# Shaping a minibinder against a Sphingomonadales secreted protein

The target is a secreted protein from Sphingomonadales, or possibly one domain of it.

Target sequence: MRVWILALAAIASSVPAAAQTISMPIGKGLWTNDNQKCATVRYGYVFDGTRWGSLYYYGPTGNLGPAAELRPITQTRTVEGGFTQMQFGDYDGAGYFRVKSQGADRALYRVGSPFREEIQVSDEPLIRCDFKTLSPKMQAAIRRHAPGLAVR

The starting design is a helical minibinder of 83 residues: DEFEEEIEAAVAQLYEDLVEEAKGMSPSRRGVSREERLRFLGRHVMKEAKRRGLDEEKIRELVERLIRELERKLDEAEEEIDR

Predicted starting complex, target first:
Amino acid sequence: MRVWILALAAIASSVPAAAQTISMPIGKGLWTNDNQKCATVRYGYVFDGTRWGSLYYYGPTGNLGPAAELRPITQTRTVEGGFTQMQFGDYDGAGYFRVKSQGADRALYRVGSPFREEIQVSDEPLIRCDFKTLSPKMQAAIRRHAPGLAVR
Amino acid sequence: DEFEEEIEAAVAQLYEDLVEEAKGMSPSRRGVSREERLRFLGRHVMKEAKRRGLDEEKIRELVERLIRELERKLDEAEEEIDR
Repeated sequence: MRVWILALAAIASSVPAAAQTISMPIGKGLWTNDNQKCATVRYGYVFDGTRWGSLYYYGPTGNLGPAAELRPITQTRTVEGGFTQMQFGDYDGAGYFRVKSQGADRALYRVGSPFREEIQVSDEPLIRCDFKTLSPKMQAAIRRHAPGLAVR
Repeated sequence: DEFEEEIEAAVAQLYEDLVEEAKGMSPSRRGVSREERLRFLGRHVMKEAKRRGLDEEKIRELVERLIRELERKLDEAEEEIDR
């Protein structure tokens, strides 16, 4: 037997499955500001279990369609104030994105930049919208961009 | 141009949405929400222009002009809210 055969076997056995260490303090769903109504909301933050980002439905006609920008969360860590900070693997901007649970369907969302420390970051109070309470257009957007949230 | 009219309608709706939301936000929170929404709009419009095979330089110039005008209008509206 040639040595190269043994080397191939060793290489094949050394590749573990990718590990993702995320621990989000909130449930999956469309999260929007608590001053919005789920039946009419056009904007929210989606957490689908592995991704976080914005979902926005422009205009009453949907001329540009529903737009989504969901990024894979690659790490989470606890930071000041009991917030969970999300890291995104392909995001190299200076901003930070943090969320803290305030119960099953409520959260605080904090976004900021270390380069703009003079900007006072206010927490955005969020509510979670049940899929079936969303408008038909928002339901369609979720089916397209985050289908795991489309539970009946 | 139909796509340019779509962009203008989206900007008009975004203006109305941001003004209404600003009434419940601190000035610093408004700035963050505005910045995210404007960048998101720009990226989405350019992606759609590319998908439709349109003149991307022309569309970029339009979007940049509309965003500058939107920012000016938002500054004026927020001053009125805070009066």

The site spans strands and loops. The target's strands present the aromatic Tyr43 and Tyr56, the nonpolar Ala67 and Val111, and the acidic Glu69 and Glu124, while its loops add Arg42, Tyr58, Asn63 and Leu64. The binder meets this surface with helices 1 and 2.

All structures and changes in binding described here are computed, not measured. Each variant is built on the running best, initially the starting design, and its swaps are kept only if it improves on that design. Residues belong to the binder unless marked as the target's.

## 1. Glu69→Gln

The binder's Glu69, on helix 3, has no lasting contact with the target. With glutamine there, the interface is predicted to bind about the same. Gln69 also makes no steady contact, so this charge probably lies too far away to matter.

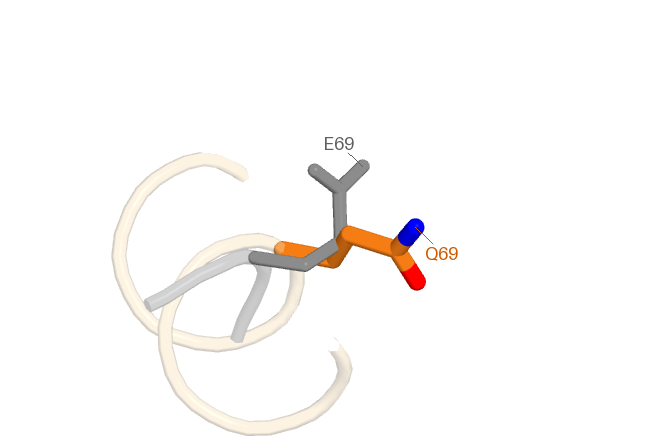
Glu69→Gln, with the old side chain gray and the new one orange; target residues, blue in these close-ups, are too distant to appear here. Throughout, dashed lines are the polar contacts of just the one model drawn; the description keeps to bonds found in a majority of the models.

## 2. Asp17→Lys

Asp17, on helix 1, forms a salt bridge with target Arg42 and a hydrogen bond to target Tyr56. Modelled in complex, the lysine variant appears to be a far weaker binder. It has no reliable placement, plausibly because a positive charge now faces the arginine.

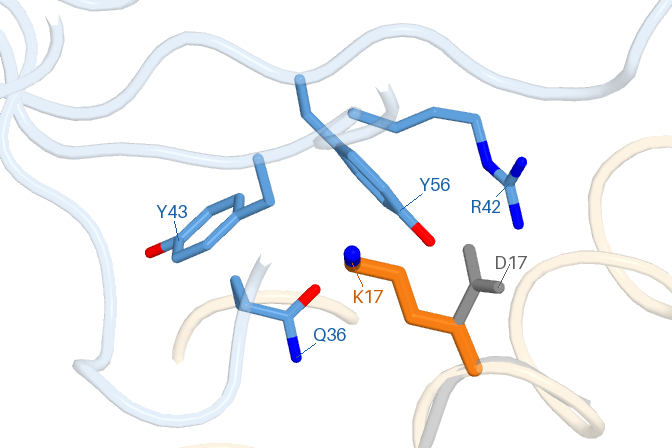
Asp17→Lys, overlaid on the earlier pose, with target Gln36, Arg42, Tyr43 and Tyr56.

## 3. Asp17→Ala

Alanine removes the carboxylate that engages target Arg42 and Tyr56. The predicted effect on binding is unfavorable, and the binder's position is again uncertain. The penalty is smaller than with lysine, suggesting that losing the acid is costly and reversing its charge costlier still.

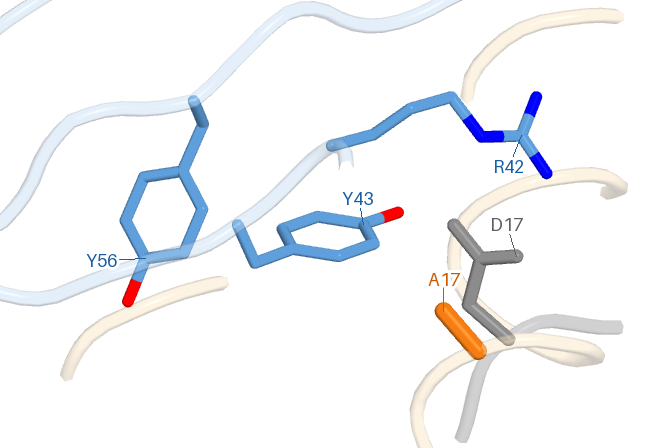
Asp17→Ala beside target Arg42, Tyr43 and Tyr56.

## 4. Gln13→His + Arg37→Tyr + Leu41→Ala

Gln13, on helix 1, rests against target Arg42, Gly59 and Pro60. On helix 2, Arg37 touches target Tyr43, while Leu41 meets target Tyr58 through packing and a backbone hydrogen bond. This variant is expected to bind far worse. No dependable complex emerges, and the blame cannot be divided among the swaps.

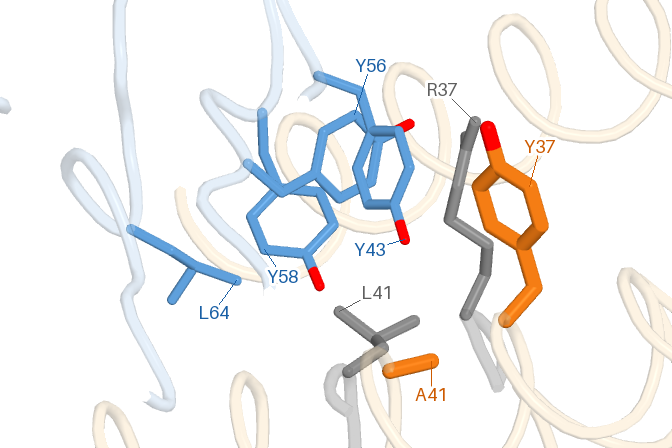
Arg37→Tyr and Leu41→Ala, overlaid on the earlier pose, with target Tyr43, Tyr56, Tyr58 and Leu64.

## 5. Val32→Arg

Val32, on helix 2, makes no consistent target contact. The swap is predicted to strengthen the interaction, and this variant becomes the running best. Arg32 lies against target Val111 and hydrogen-bonds to its backbone. Arginine's length and polar tip probably bridge a gap that valine cannot.

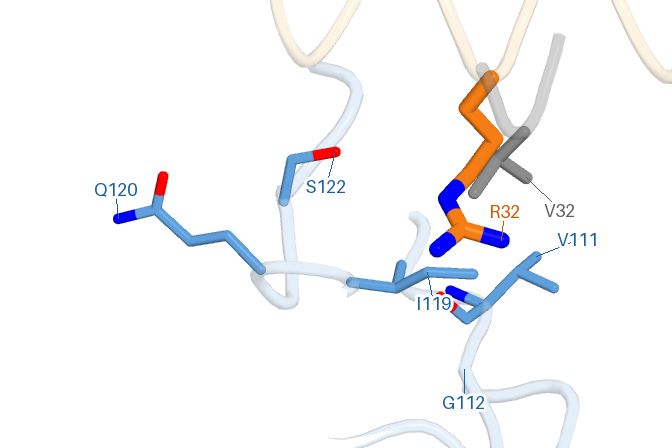
Val32→Arg near target Val111, Gln120 and Ser122.

## 6. Gln13→Met + Ser26→Pro + Arg32→Val

Gln13 touches target Arg42, the loop residue Ser26 has no steady partner, and Arg32 holds target Val111. The computed verdict is worse binding. Met13 contacts target Arg42, Gly59 and Pro60, Pro26 grazes target Ser122, and Val32 touches target Val111 without the hydrogen bond. Undoing Arg32 is a plausible cause, though the other swaps may contribute.

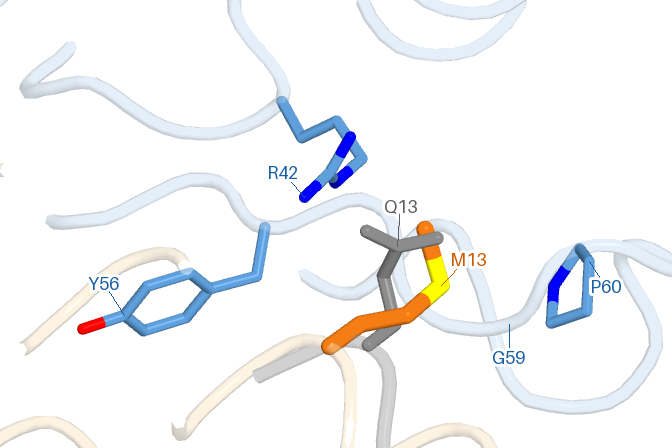
Gln13→Met with target Arg42, Tyr56, Gly59 and Pro60.

## 7. Val45→Ile

Val45, on helix 2, only brushes target Leu64. With isoleucine, the interface is predicted to bind worse. Ile45 makes the same marginal contact, and Glu36 gains a hydrogen bond to target Ser54, so the contacts do not explain the loss.

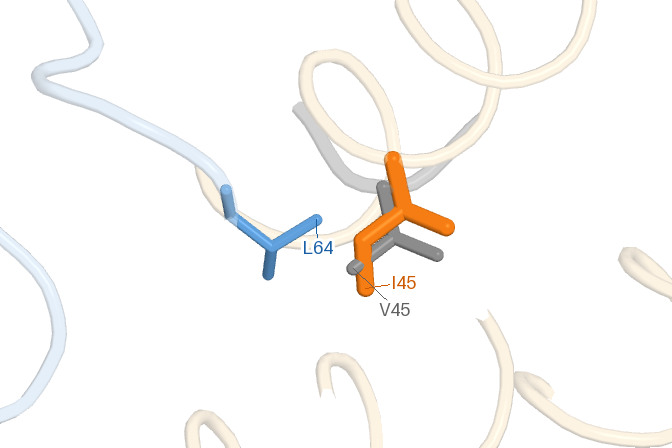
Val45→Ile beside target Leu64.

## 8. Glu48→Thr

Glu48, on helix 2, leans on target Leu64. The modelled variant appears to bind far more weakly, with no trustworthy placement. Threonine is shorter and branches near the backbone, so it may both lose reach and unsettle the helix.

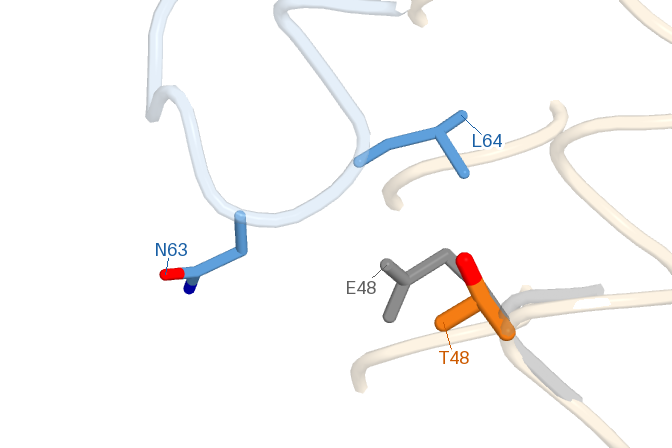
Glu48→Thr, overlaid on the earlier pose, with target Asn63 and Leu64.

## 9. Glu6→Tyr

Glu6, on helix 1, sits against target Asn63 and Leu64. The predicted effect of tyrosine is strongly unfavorable. The binding arrangement becomes uncertain, perhaps because a bulky ring fits poorly against this loop.

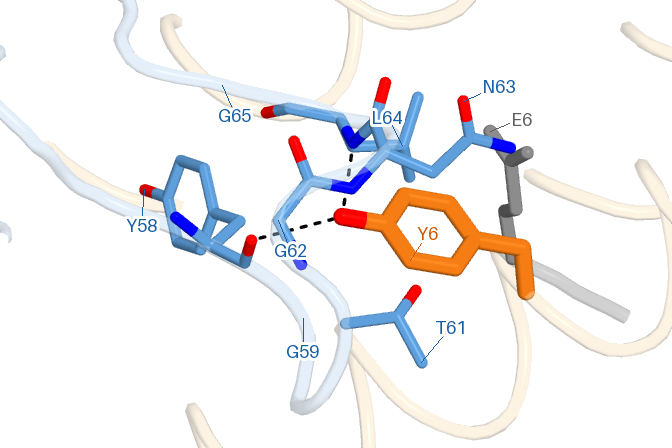
Glu6→Tyr beside the target loop, including Tyr58, Asn63 and Leu64.

## 10. Arg37→Phe

In the running best, Arg37 lies across target Tyr43 and Tyr56. The phenylalanine variant is expected to bind far worse, and it cannot be placed with confidence. These tyrosines may prefer a flexible, positively charged partner to another rigid ring.

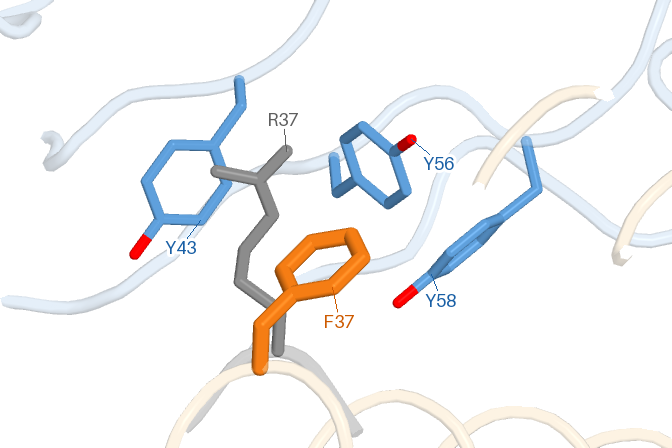
Arg37→Phe, overlaid on the earlier pose, with target Tyr43, Tyr56 and Tyr58.

## 11. Phe40→Tyr

Phe40, on helix 2, nestles among target Ser54, Tyr56, Tyr58, Ala67, Ala68 and Glu69. Adding a hydroxyl is predicted to weaken the interaction greatly. Tyr40 keeps only target Ser54, Tyr56 and Glu69, while Leu14's packing and Asp17's hydrogen bond with target Tyr56 disappear. The pocket probably has little room for a longer, polar-tipped ring.

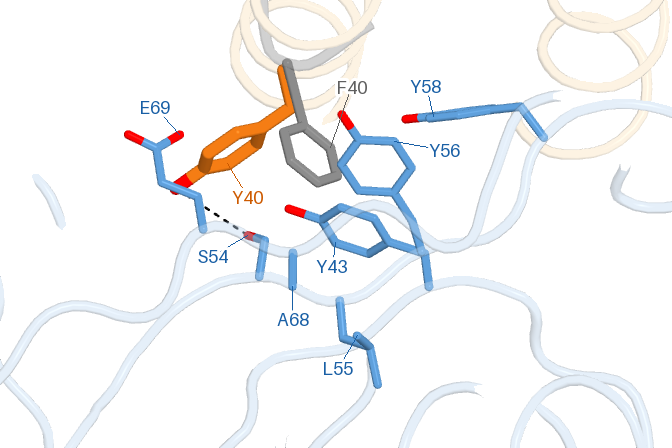
Phe40→Tyr among target Ser54, Tyr56, Tyr58, Ala68 and Glu69.

## 12. His44→Tyr

His44, on helix 2, contacts target Tyr58, Leu64 and Ala67 and hydrogen-bonds to that leucine's backbone. The computed verdict is far worse binding. Tyr44 bonds instead to the backbone of target Gly65 and leaves target Tyr58, while helix 1 loses contacts with target Tyr56 and Asn63. The larger ring likely nudges the binder out of position.

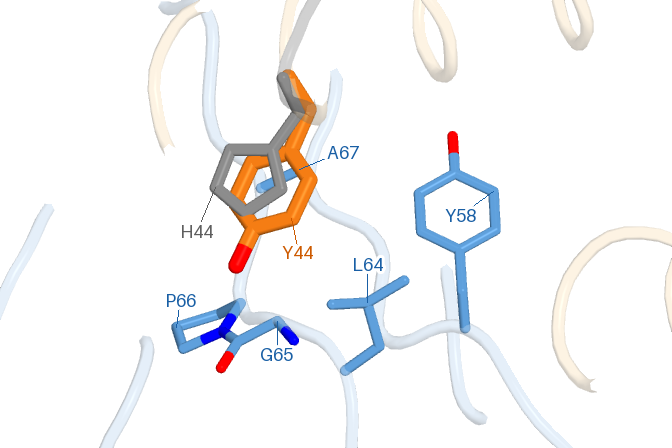
His44→Tyr with target Tyr58, Leu64, Gly65 and Ala67.

## 13. Asp17→Tyr + Arg32→Val + Phe40→Asp

Asp17 engages target Arg42 and Tyr56, Arg32 holds target Val111, and Phe40 fills the pocket beside target Ala67. With all three replaced, the interface is predicted to bind about the same, so the running best stands. The binder docks differently: Tyr17 rests on target Tyr56, Asp40 hydrogen-bonds to target Tyr58, and Val32 has no steady partner. The tie therefore says little about what the earlier pose tolerates.

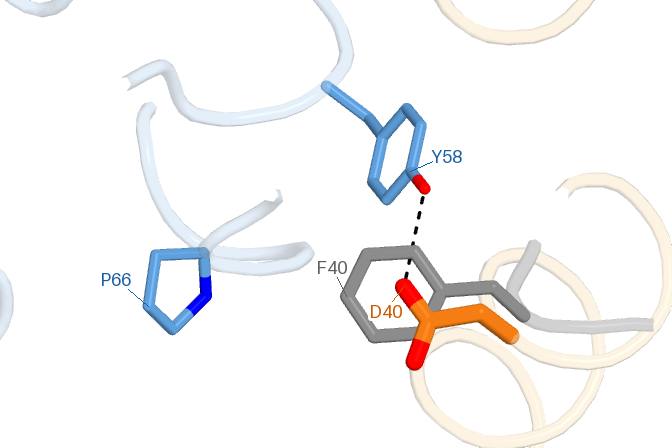
Phe40→Asp, with the old binder overlaid on the new pose, near target Tyr58 and Pro66.

## 14. Glu6→Phe + Ala9→Leu + Glu36→Gln

On helix 1, Glu6 contacts target Asn63 and Leu64, and Ala9 grazes target Pro60. Glu36, on helix 2, brushes target Tyr43 and Ser54. The modelled variant appears to be a weaker binder. Phe6 keeps the loop contacts, Leu9 makes no steady contact, and Gln36 hydrogen-bonds to target Ser54. A ring at position 6 again accompanies a loss, although its role is not isolated here.

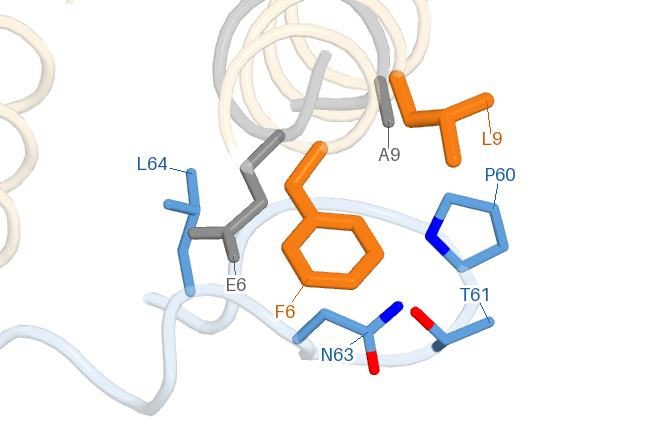
Glu6→Phe and Ala9→Leu with target Pro60, Thr61, Asn63 and Leu64.

## 15. Arg32→Glu + Arg37→Ala + Glu48→Gln

Arg32 meets target Val111, Arg37 meets target Tyr43 and Tyr56, and Glu48 meets target Leu64. The predicted effect of these swaps is strongly unfavorable, and no convincing complex results. Each position has mattered on its own, so any of them could be responsible.

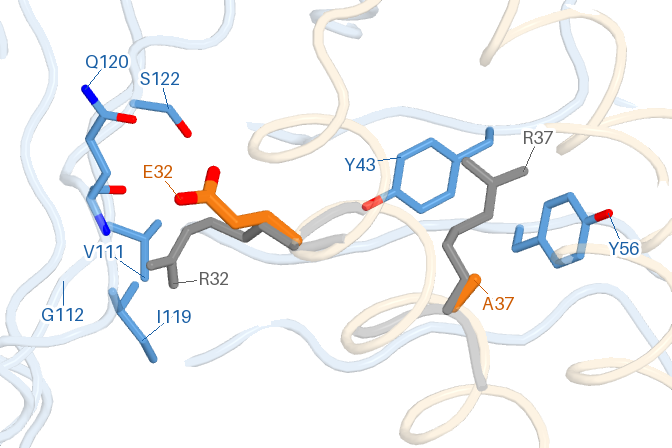
Arg32→Glu and Arg37→Ala, overlaid on the earlier pose, with target Tyr43, Tyr56 and Val111.

## 16. Leu14→Phe

Leu14, on helix 1, presses against target Tyr56. The phenylalanine variant is expected to bind worse. Phe14 reaches target Tyr58 as well, but Arg29 loses a hydrogen bond to target Asn33. The added bulk may disturb the fit elsewhere.

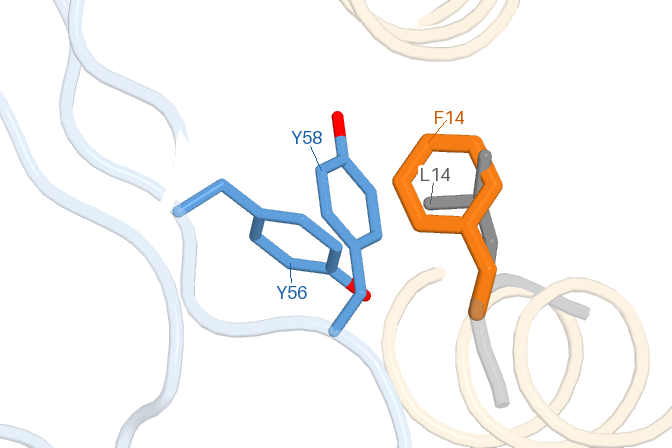
Leu14→Phe beside target Tyr56 and Tyr58.

## 17. Arg37→Lys + Phe40→Met + Leu41→Phe

Arg37 lies on target Tyr43 and Tyr56, Phe40 occupies the pocket, and Leu41 contacts target Tyr58. Together, the swaps are predicted to strengthen the interaction, and all three enter the running best.

Lys37 retains both tyrosines. Met40 keeps most of the pocket, trading target Tyr58 for target Leu55, while Phe41 covers target Tyr58 and Leu64. A flexible chain in the pocket with a ring beside it may fit better, but no single swap can take the credit.

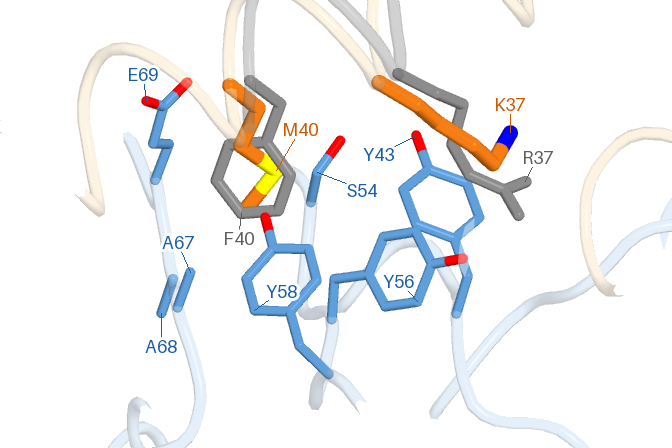
Phe40→Met and Arg37→Lys among target Tyr43, Ser54, Tyr56, Ala67 and Glu69.

## 18. Arg29→Leu

Arg29, on helix 2, hydrogen-bonds to target Asn33 and touches target Ser122 and Pro125. The computed verdict is far better binding, making this the running best. Leu29 settles against target Glu124, although Glu21 now sits near that like charge. Removing Arg29 may leave target Glu124 freer to pair with Arg32, which forms a salt bridge with it in this design.

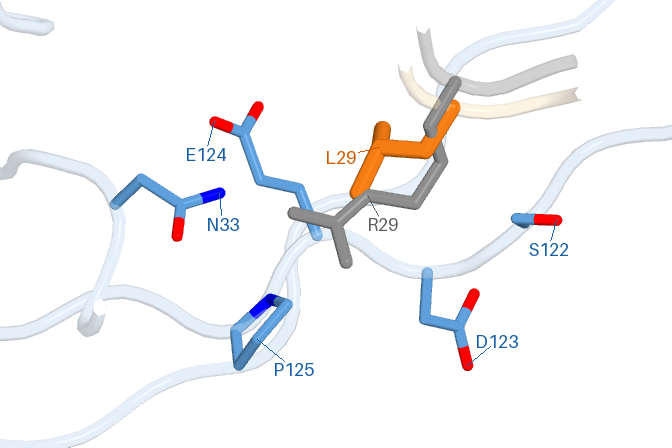
Arg29→Leu with target Asn33, Ser122, Glu124 and Pro125.

## What the target wants

The overall best design carries Arg29→Leu + Val32→Arg + Arg37→Lys + Phe40→Met + Leu41→Phe. Its interface is modelled with confidence, and it is predicted to bind far better than the start.

Final sequence: DEFEEEIEAAVAQLYEDLVEEAKGMSPSLRGRSREEKLRMFGRHVMKEAKRRGLDEEKIRELVERLIRELERKLDEAEEEIDR

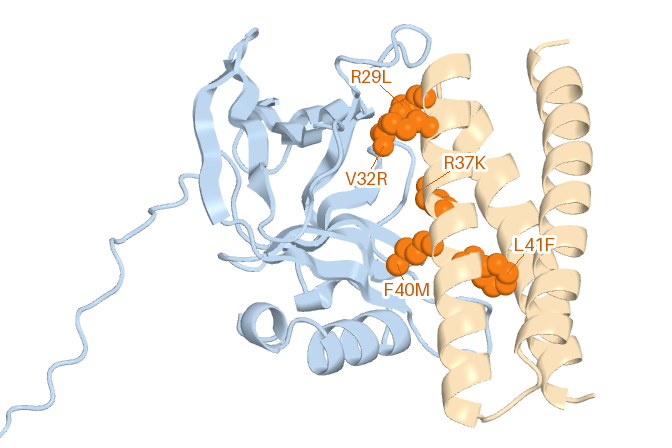
The final complex, with the target pale blue, the binder pale orange and side chains that differ from the start as orange spheres.

Around the target's tyrosines, the predictions favor a flexible cation at binder position 37, nonpolar side chains at 40 and 41 (methionine and phenylalanine in the best combination), and leucine at 14. They also favor keeping Asp17 opposite target Arg42, with His44 and Glu48 against target Leu64. Near target Val111 and Glu124, they prefer a long arginine at 32 and a compact, nonpolar leucine at 29.

In this pose, the predictions argue against removing or reversing the charge at 17, placing threonine at 48, or enlarging Val45 to isoleucine. They also disfavor rings at 6, 14 and 37, and tyrosine at 40 or 44. Although the site is rich in aromatic residues, the only new ring carried forward is Phe41.